# A nanobody on the helical face of a DUF4286 protein

The binder covers a mostly helical surface of a DUF4286 family protein from Bacteroides sp., where aliphatic side chains, a tyrosine and a histidine lie among charged residues and serines. It is a nanobody of 122 residues, and its CDR3 makes much of the contact, joined by CDR1, CDR2 and the framework. All structures and binding effects here are computed predictions, and none comes from an experiment.

Target sequence: MMTIFNTTFFFAEAIAEKLRAELRTHWLKASTSLGVLPPLVLRMDAEEGVCRLAIQTYLQSPVEAERFEQEIASVLISYLTSMFGPEQFTAFSTIMEETEL

Starting nanobody: QVQLVESGGGSAQPGGSLRLSCAVSGSISGIEHVGWFRQAPGKQRELVARIRYRGTITNYADSVKGRFTISRDNGWNTVYLQSNSLKPEDSAVYYCNVLKFDPWGNRPYQYWGQGTQVTVSS

Structure prediction before any mutation:
């Protein structure tokens, strides 16, 4: 059973190029290094001019996902929020576990 | 720990100039970016300028492009913000910021200075 740390980013098109570069440089590096599988980067349909992107990091356990959230995600989201402002950038994270139907 | 000491704030007339300095000391291994952010009363903090600590890559807020220049002093760990053609809209507390990573490059650490006031009057 796999644990997934999912973060969805909501952002204005005006910052899209810059935001993707920041995520590639900092977020994806951490997800690749600490994950047990390569991370997934997923584009979602834009709604009302708001772009959406998800990054899924595969971790061994919910404990490791909580650690990733506190030590990596919270710091980088704080940094990116200061860079772009809350009117152009926000993020939401969810810890998910693989399960059966 | 990283320590950040800002200086060079103060008052200016519109069209004037100020040079801000940020002395970066302490555990400097792993610093990726040093930047200047600002916050005006009632507003959110925003990026003004950022420089990659090892290299020449810079980023500027659109509102300051062509007027502000970020630079650093080789070997002395000081980062400067030369702020020209100042406008009343530039009035804010300016903060030095460092984004640093552990030796493996995975865990980020963020540090802020205490801030220095810039006031541009009409």
């Amino acid at each position: 059973m796999m644990t997934i740390f999912n973060t969805t980013f909501f952002f204005a098109e005006a910052i899209a190029e810059k935001l993707r570069a920041e995520l590639r440089t900092h977020w994806l590096k951490a997800s690749t290094s600490l994950g047990v599988l390569p991370p997934l980067v997923l584009r979602m349909d834009a709604e009302e001019g708001v772009c959406r992107l998800a990054i899924q990091t595969y971790l061994q356990s919910p404990v490791e996902a909580e650690r990733f959230e506190q030590e990596i995600a919270s710091v980088l989201i704080s940094y990116l929020t200061s860079m772009f402002g809350p009117e152009q950038f926000t993020a939401f994270s969810t810890i998910m576990e693989e399960t059966e139907l | 720990q990283v320590q950040l000491v800002e200086s060079g704030g103060g008052s200016a007339q519109p069209g004037g100039s100020l040079r801000l300095s940020c002395a970066v000391s302490g555990s400097i291994s792993g610093i990726e970016h040093v930047g200047w952010f600002r916050q005006a009363p009632g507003k959110q903090r925003e990026l003004v300028a950022r420089i990659r600590y090892r290299g020449t890559i810079t980023n500027y807020a659109d509102s300051v492009k062509g007027r502000f220049t970020i630079s650093r002093d080789n070997g002395w760990n000081t980062v400067y913000l030369q702020s020209n053609s100042l406008k009343p809209e530039d009035s804010a507390v300016y903060y030095c910021n460092v984004l640093k990573f552990d030796p493996w490059g995975n865990r980020p650490y963020q540090y802020w200075g205490q801030g220095t006031q810039v006031t541009v009057s009409s």

Numbering runs sequentially along each chain and follows no antibody scheme. Each step makes one substitution in the nanobody and is compared with the reference, meaning the best design up to that point.

## CDR3 across the target's helices

The first step is F101N in CDR3, and predicted binding is greatly reduced. The binder's Phe101 rests against the target's His26, whereas with Asn there the complex cannot be modelled reliably. A small polar amide is probably a poor replacement for a broad ring next to the histidine.

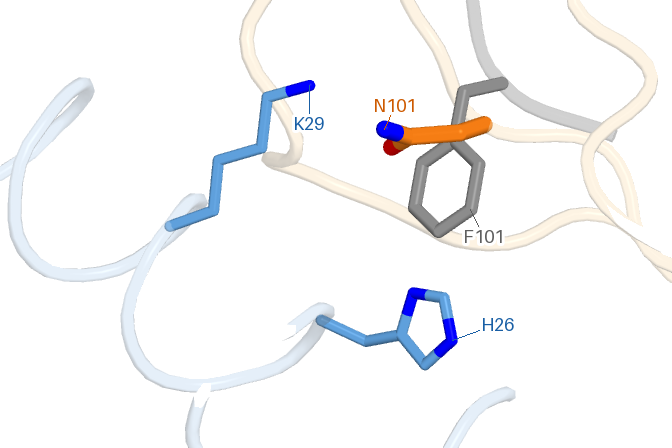
F101N laid onto the earlier pose near target His26 and Lys29, with the old side chain gray, the new one orange and target residues blue. Dashes in these pictures mark polar contacts in a single prediction; some don't hold up in repeat predictions, and the text doesn't count them.

P108R, also in CDR3, sharply reduces predicted binding. Pro108 sits on a hydrophobic patch formed by the target's Ile72, Val75 and Leu76, and the Arg variant has no dependable placement. The substitution brings a long, charged side chain to a greasy surface and frees a constrained backbone, and either could be costly.

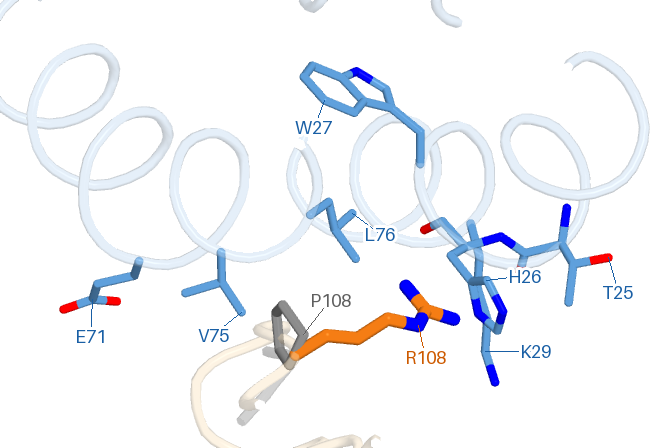
P108R laid onto the earlier pose, with target residues including His26, Glu71, Val75 and Leu76.

With L99F in CDR3, predicted binding is much reduced. Leu99 touches the target's His26 and Tyr79. Phe keeps both and reaches Leu76 as well, but the binder's Asn106 loses its hydrogen bond to target Ser33. The bulkier ring may shift the loop enough to outweigh the added contact.

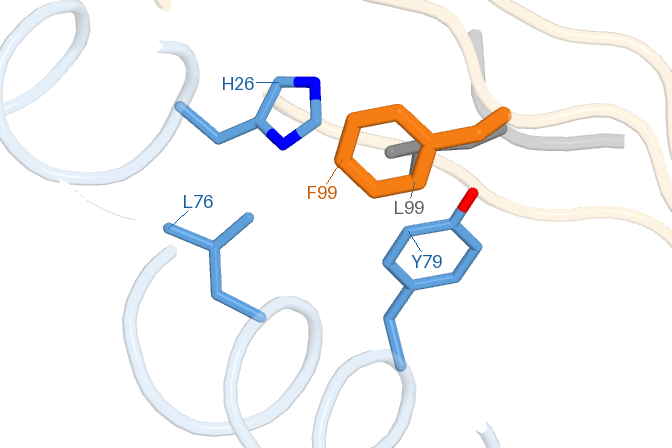
L99F with target His26, Leu76 and Tyr79.

## The target's Glu71 patch and His26 edge

Next comes R107Y in CDR3, which clearly improves predicted binding. Arg107 lies against the target's Leu34 and Ile72 and forms a salt bridge with Glu71, but it also sits near the like charge of Arg67. Tyr gives up the salt bridge and lies against all of these residues, while the binder's Glu32 gains a hydrogen bond to target His26. A neutral ring plausibly suits a patch that mixes hydrophobic groups with both charges. This variant becomes the reference.

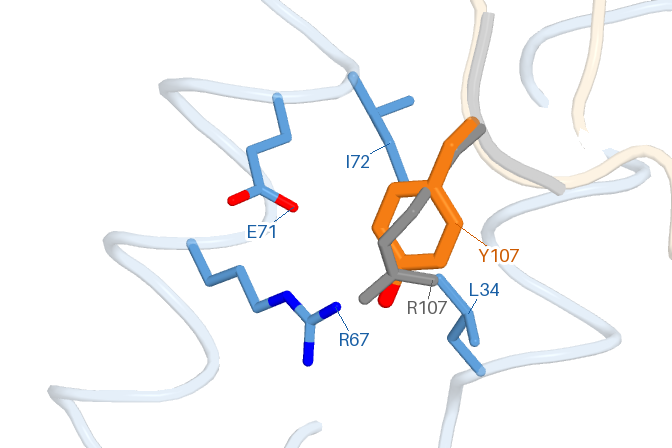
R107Y with target Leu34, Arg67, Glu71 and Ile72.

E32L in CDR1 leaves predicted binding greatly reduced. In the reference, Glu32 hydrogen-bonds to the target's His26. Leu has no side-chain group that can do this, and the variant's binding arrangement is uncertain, suggesting that this edge calls for a polar partner.

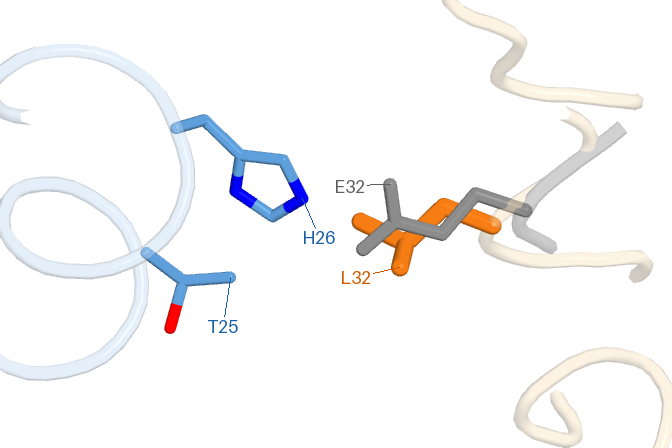
E32L with target Thr25 and His26.

Back in CDR3, Y107Q reduces predicted binding by a wide margin. Gln still touches the target's Glu71 and Ile72 but loses Leu34 and Arg67, and the hydrogen bond from binder Glu32 to target His26 disappears. Gln is neutral too, so the advantage of Tyr seems to involve the ring as well as the absence of a positive charge.

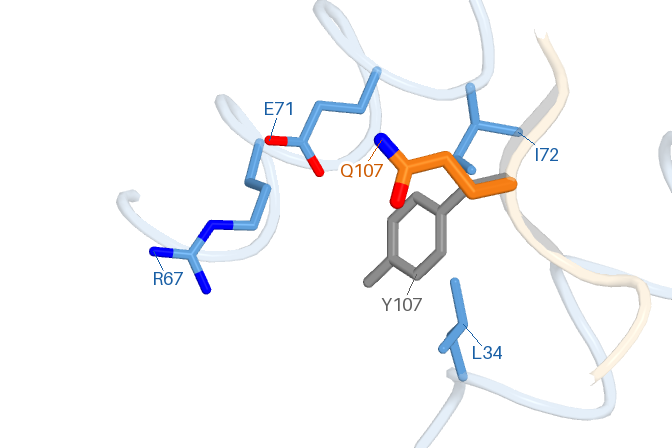
Y107Q with target Leu34, Arg67, Glu71 and Ile72.

Predicted binding is heavily reduced by E32M in CDR1. Met replaces the carboxylate that bonds to the target's His26 with a flexible, largely nonpolar chain, and no trustworthy complex emerges. Taken with the Leu result, this points to a need for polarity or charge that length and flexibility cannot meet.

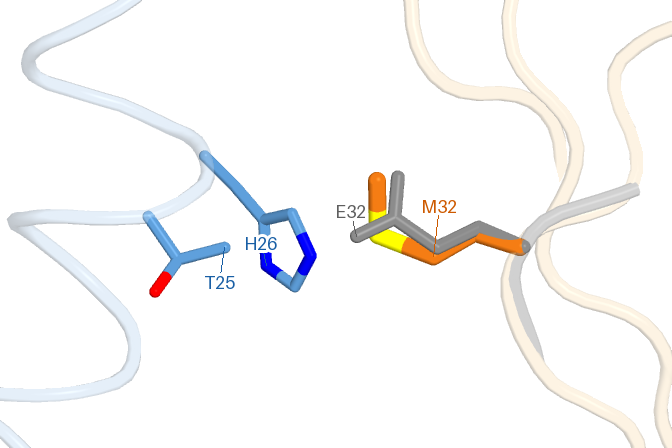
E32M laid onto the earlier pose near target Thr25 and His26.

## Around the target's Tyr79

For L99G in CDR3, predicted binding is drastically reduced. Leu99 leans on the target's Tyr79 in the reference, and with Gly the model cannot settle on a bound arrangement. Removing the side chain probably leaves a gap beside the tyrosine and loosens the loop near its base.

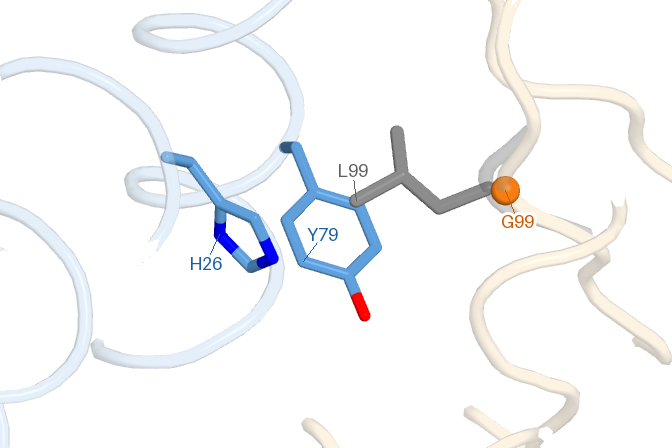
L99G laid onto the earlier pose near target His26 and Tyr79.

In CDR2, R50V brings a large reduction in predicted binding. Arg50 forms a salt bridge with the target's Glu22, hydrogen-bonds to Tyr79 and lies against Met83. Val is short and cannot make either polar interaction, and its variant is not placed with any certainty. The site appears to need both the reach and the charged tip of arginine.

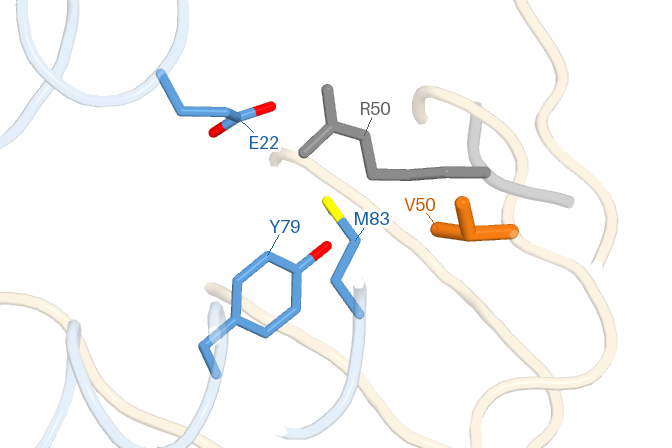
R50V with target Glu22, Tyr79 and Met83.

## Along the CDR3 loop

W104D in CDR3 plainly improves predicted binding. Trp104 only grazes the target's Lys29, and the same is true of Asp, so the contacts do not explain the gain. A negative charge in the general vicinity of the lysine might help, as might removing a large hydrophobic group that has little to rest on, but no salt bridge is seen. The reference now carries R107Y and W104D.

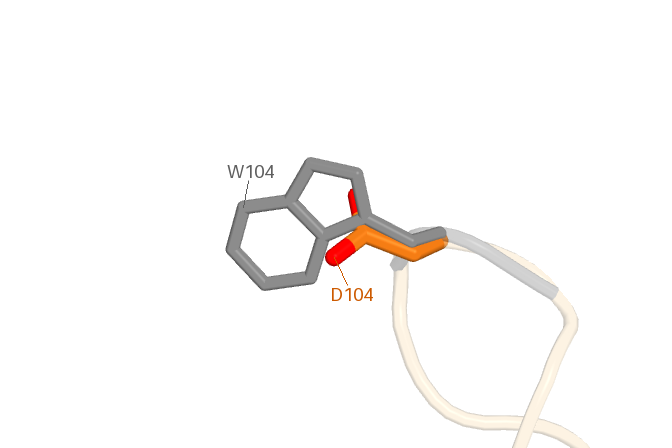
W104D, with no target residue close enough to be drawn.

With Q110L in CDR3, predicted binding is essentially unchanged. Gln110 hydrogen-bonds to the target's Ser78 and touches Tyr79. Leu keeps Tyr79 and exchanges the hydrogen bond for contact with Val75, while binder Asn106 gains a hydrogen bond to target Lys29. The gains and losses seem to cancel, and the reference keeps Gln.

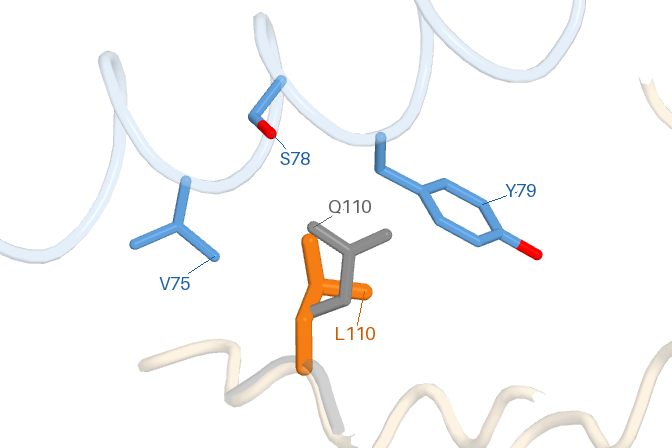
Q110L with target Val75, Ser78 and Tyr79.

L99Q, near the base of CDR3, strongly reduces predicted binding. Gln is close to Leu in size but brings a polar amide to the spot where Leu meets the target's Tyr79, and the modelled complex becomes unreliable. Since Phe and Gly also fare badly, the position seems to want both moderate size and hydrophobic character.

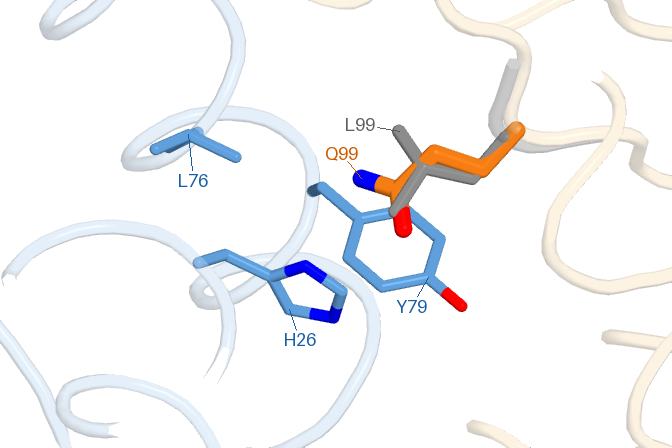
L99Q laid onto the earlier pose near target His26, Leu76 and Tyr79.

After P108G in CDR3, predicted binding is again severely reduced. Gly removes the ring that covers the target's Ile72, Val75 and Leu76, and the variant has no well-defined placement. Gly adds neither charge nor bulk, so what it shares with Arg is the loss of proline's compact hydrophobic surface and backbone restraint. These steps cannot separate the two effects.

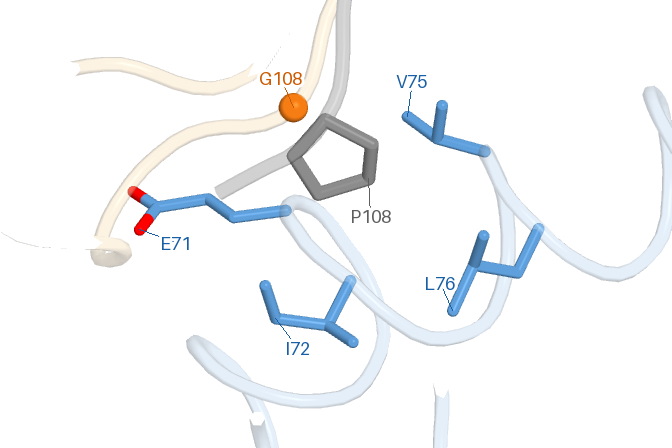
P108G laid onto the reference pose, with target Glu71, Ile72, Val75 and Leu76.

## From His26 to Leu34 and the facing target helix

F101V in CDR3 reduces predicted binding substantially. Unlike Phe, which meets the target's His26, Val holds no consistent contact with the target. Binder Asn106 also changes partners, losing its Ser33 hydrogen bond and Leu34 contact and touching Lys29 instead. Phe101 may therefore help position the loop in addition to making its own contact.

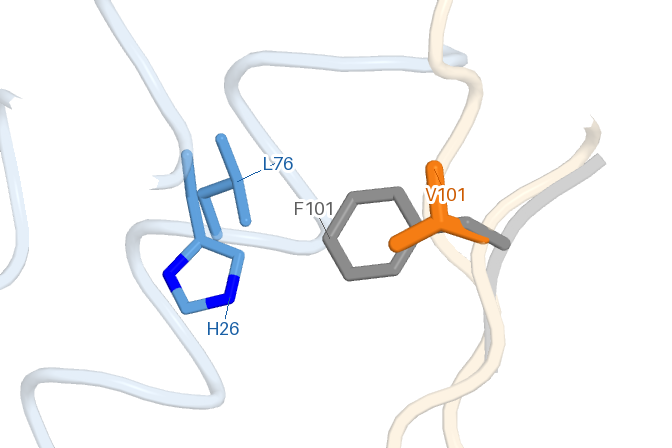
F101V with target His26 and Leu76.

Predicted binding is reduced by Y107S in CDR3, a clear drop though not a drastic one. Tyr spans the target's Leu34, Arg67, Glu71 and Ile72, while Ser only brushes Glu71 and Ile72. This fits the idea that the ring's coverage matters, although the contacts do not explain why Ser costs less than Gln.

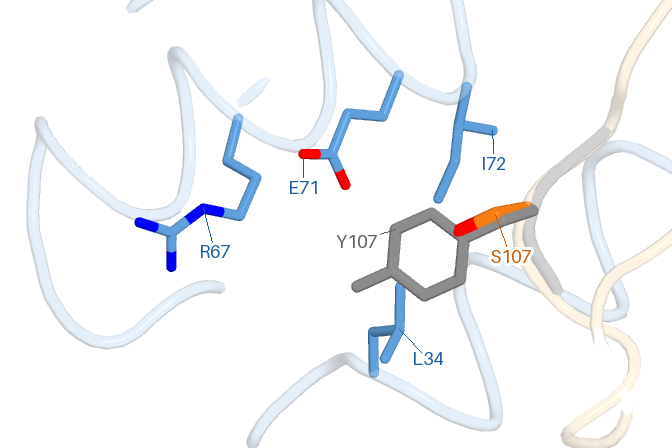
Y107S with target Leu34, Arg67, Glu71 and Ile72.

The CDR3 substitution F101I gives greatly reduced predicted binding. Ile touches the target's His26 just as Phe does, and binder Leu99 gains contact with that histidine too, so the contacts alone do not account for the loss. With Asn, Val and Ile all faring poorly, the likely requirement is the flat aromatic shape of Phe.

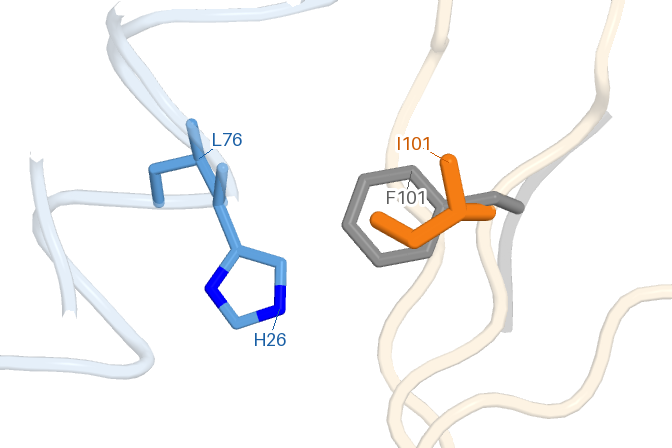
F101I with target His26 and Leu76.

At the start of CDR3, N97G leaves predicted binding far reduced. Asn97 has only a glancing contact with the target's Tyr79, yet the Gly variant yields no credible bound arrangement. So slight a contact hardly explains the effect, and Asn97 may instead support the base of the loop.

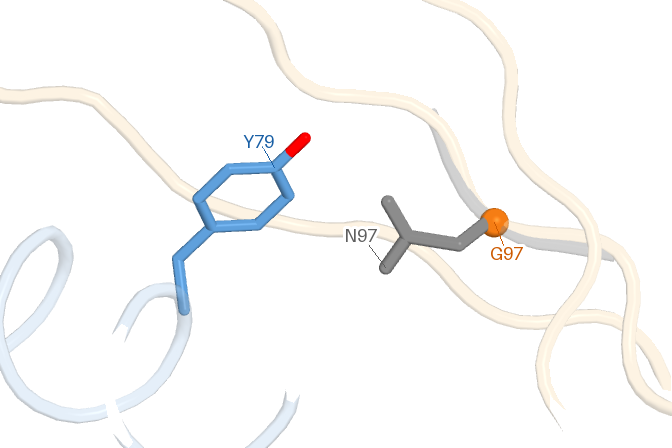
N97G laid onto the earlier pose near target Tyr79.

N106K in CDR3 reduces predicted binding steeply. Asn106 hydrogen-bonds to the target's Ser33 and nestles against Ala30 and Leu34. Lys still touches Ser33 and Leu34 but loses the hydrogen bond and the Ala30 contact. It is probably too long for this spot, and its charge may be unwelcome near target Lys29.

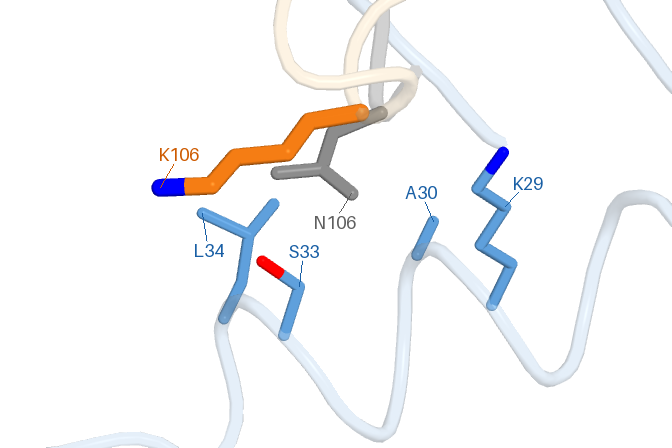
N106K with target Lys29, Ala30, Ser33 and Leu34.

## The whole interface

The best design overall carries R107Y and W104D. Its predicted binding is greatly improved over the starting nanobody, and its interface is modelled with confidence.

Final nanobody: QVQLVESGGGSAQPGGSLRLSCAVSGSISGIEHVGWFRQAPGKQRELVARIRYRGTITNYADSVKGRFTISRDNGWNTVYLQSNSLKPEDSAVYYCNVLKFDPDGNYPYQYWGQGTQVTVSS

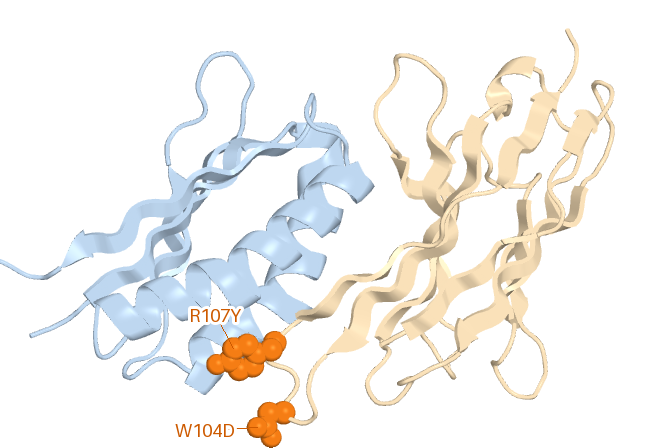
The final complex, with the target pale blue, the binder pale orange and the side chains changed by W104D and R107Y as orange spheres.

The predictions favor a CDR3 with closely fitted side chains. On the binder, that means aromatic Phe101 against the target's His26, medium-sized hydrophobic Leu99 against Tyr79, and Pro108 over Ile72, Val75 and Leu76. At position 107 they favor a neutral ring spanning the target's Leu34, Arg67, Glu71 and Ile72, even at the price of a salt bridge.

The favored polar anchors are binder Arg50, reaching target Glu22 and Tyr79, and binder Asn106, bonding to target Ser33. Binder Glu32 and Asn97 are also worth keeping, although neither shows a steady contact in the final model. Asp is preferred to Trp at binder position 104 for reasons that remain unclear, and position 110 accepts Gln or Leu. Framework residues Phe37, Gln44, Leu47 and Trp112 cover the target's Ser82, Met83 and Pro86, and binder Lys65 lies near the like charge of target Lys18, but none of these is tested.

On the binder, the predictions argue against Gly at 97, 99 or 108, Arg at 108, Lys at 106, and hydrophobic replacements for Glu32 or Arg50. They also disfavor giving up the ring at 101 or 107, or making 99 bulkier or polar.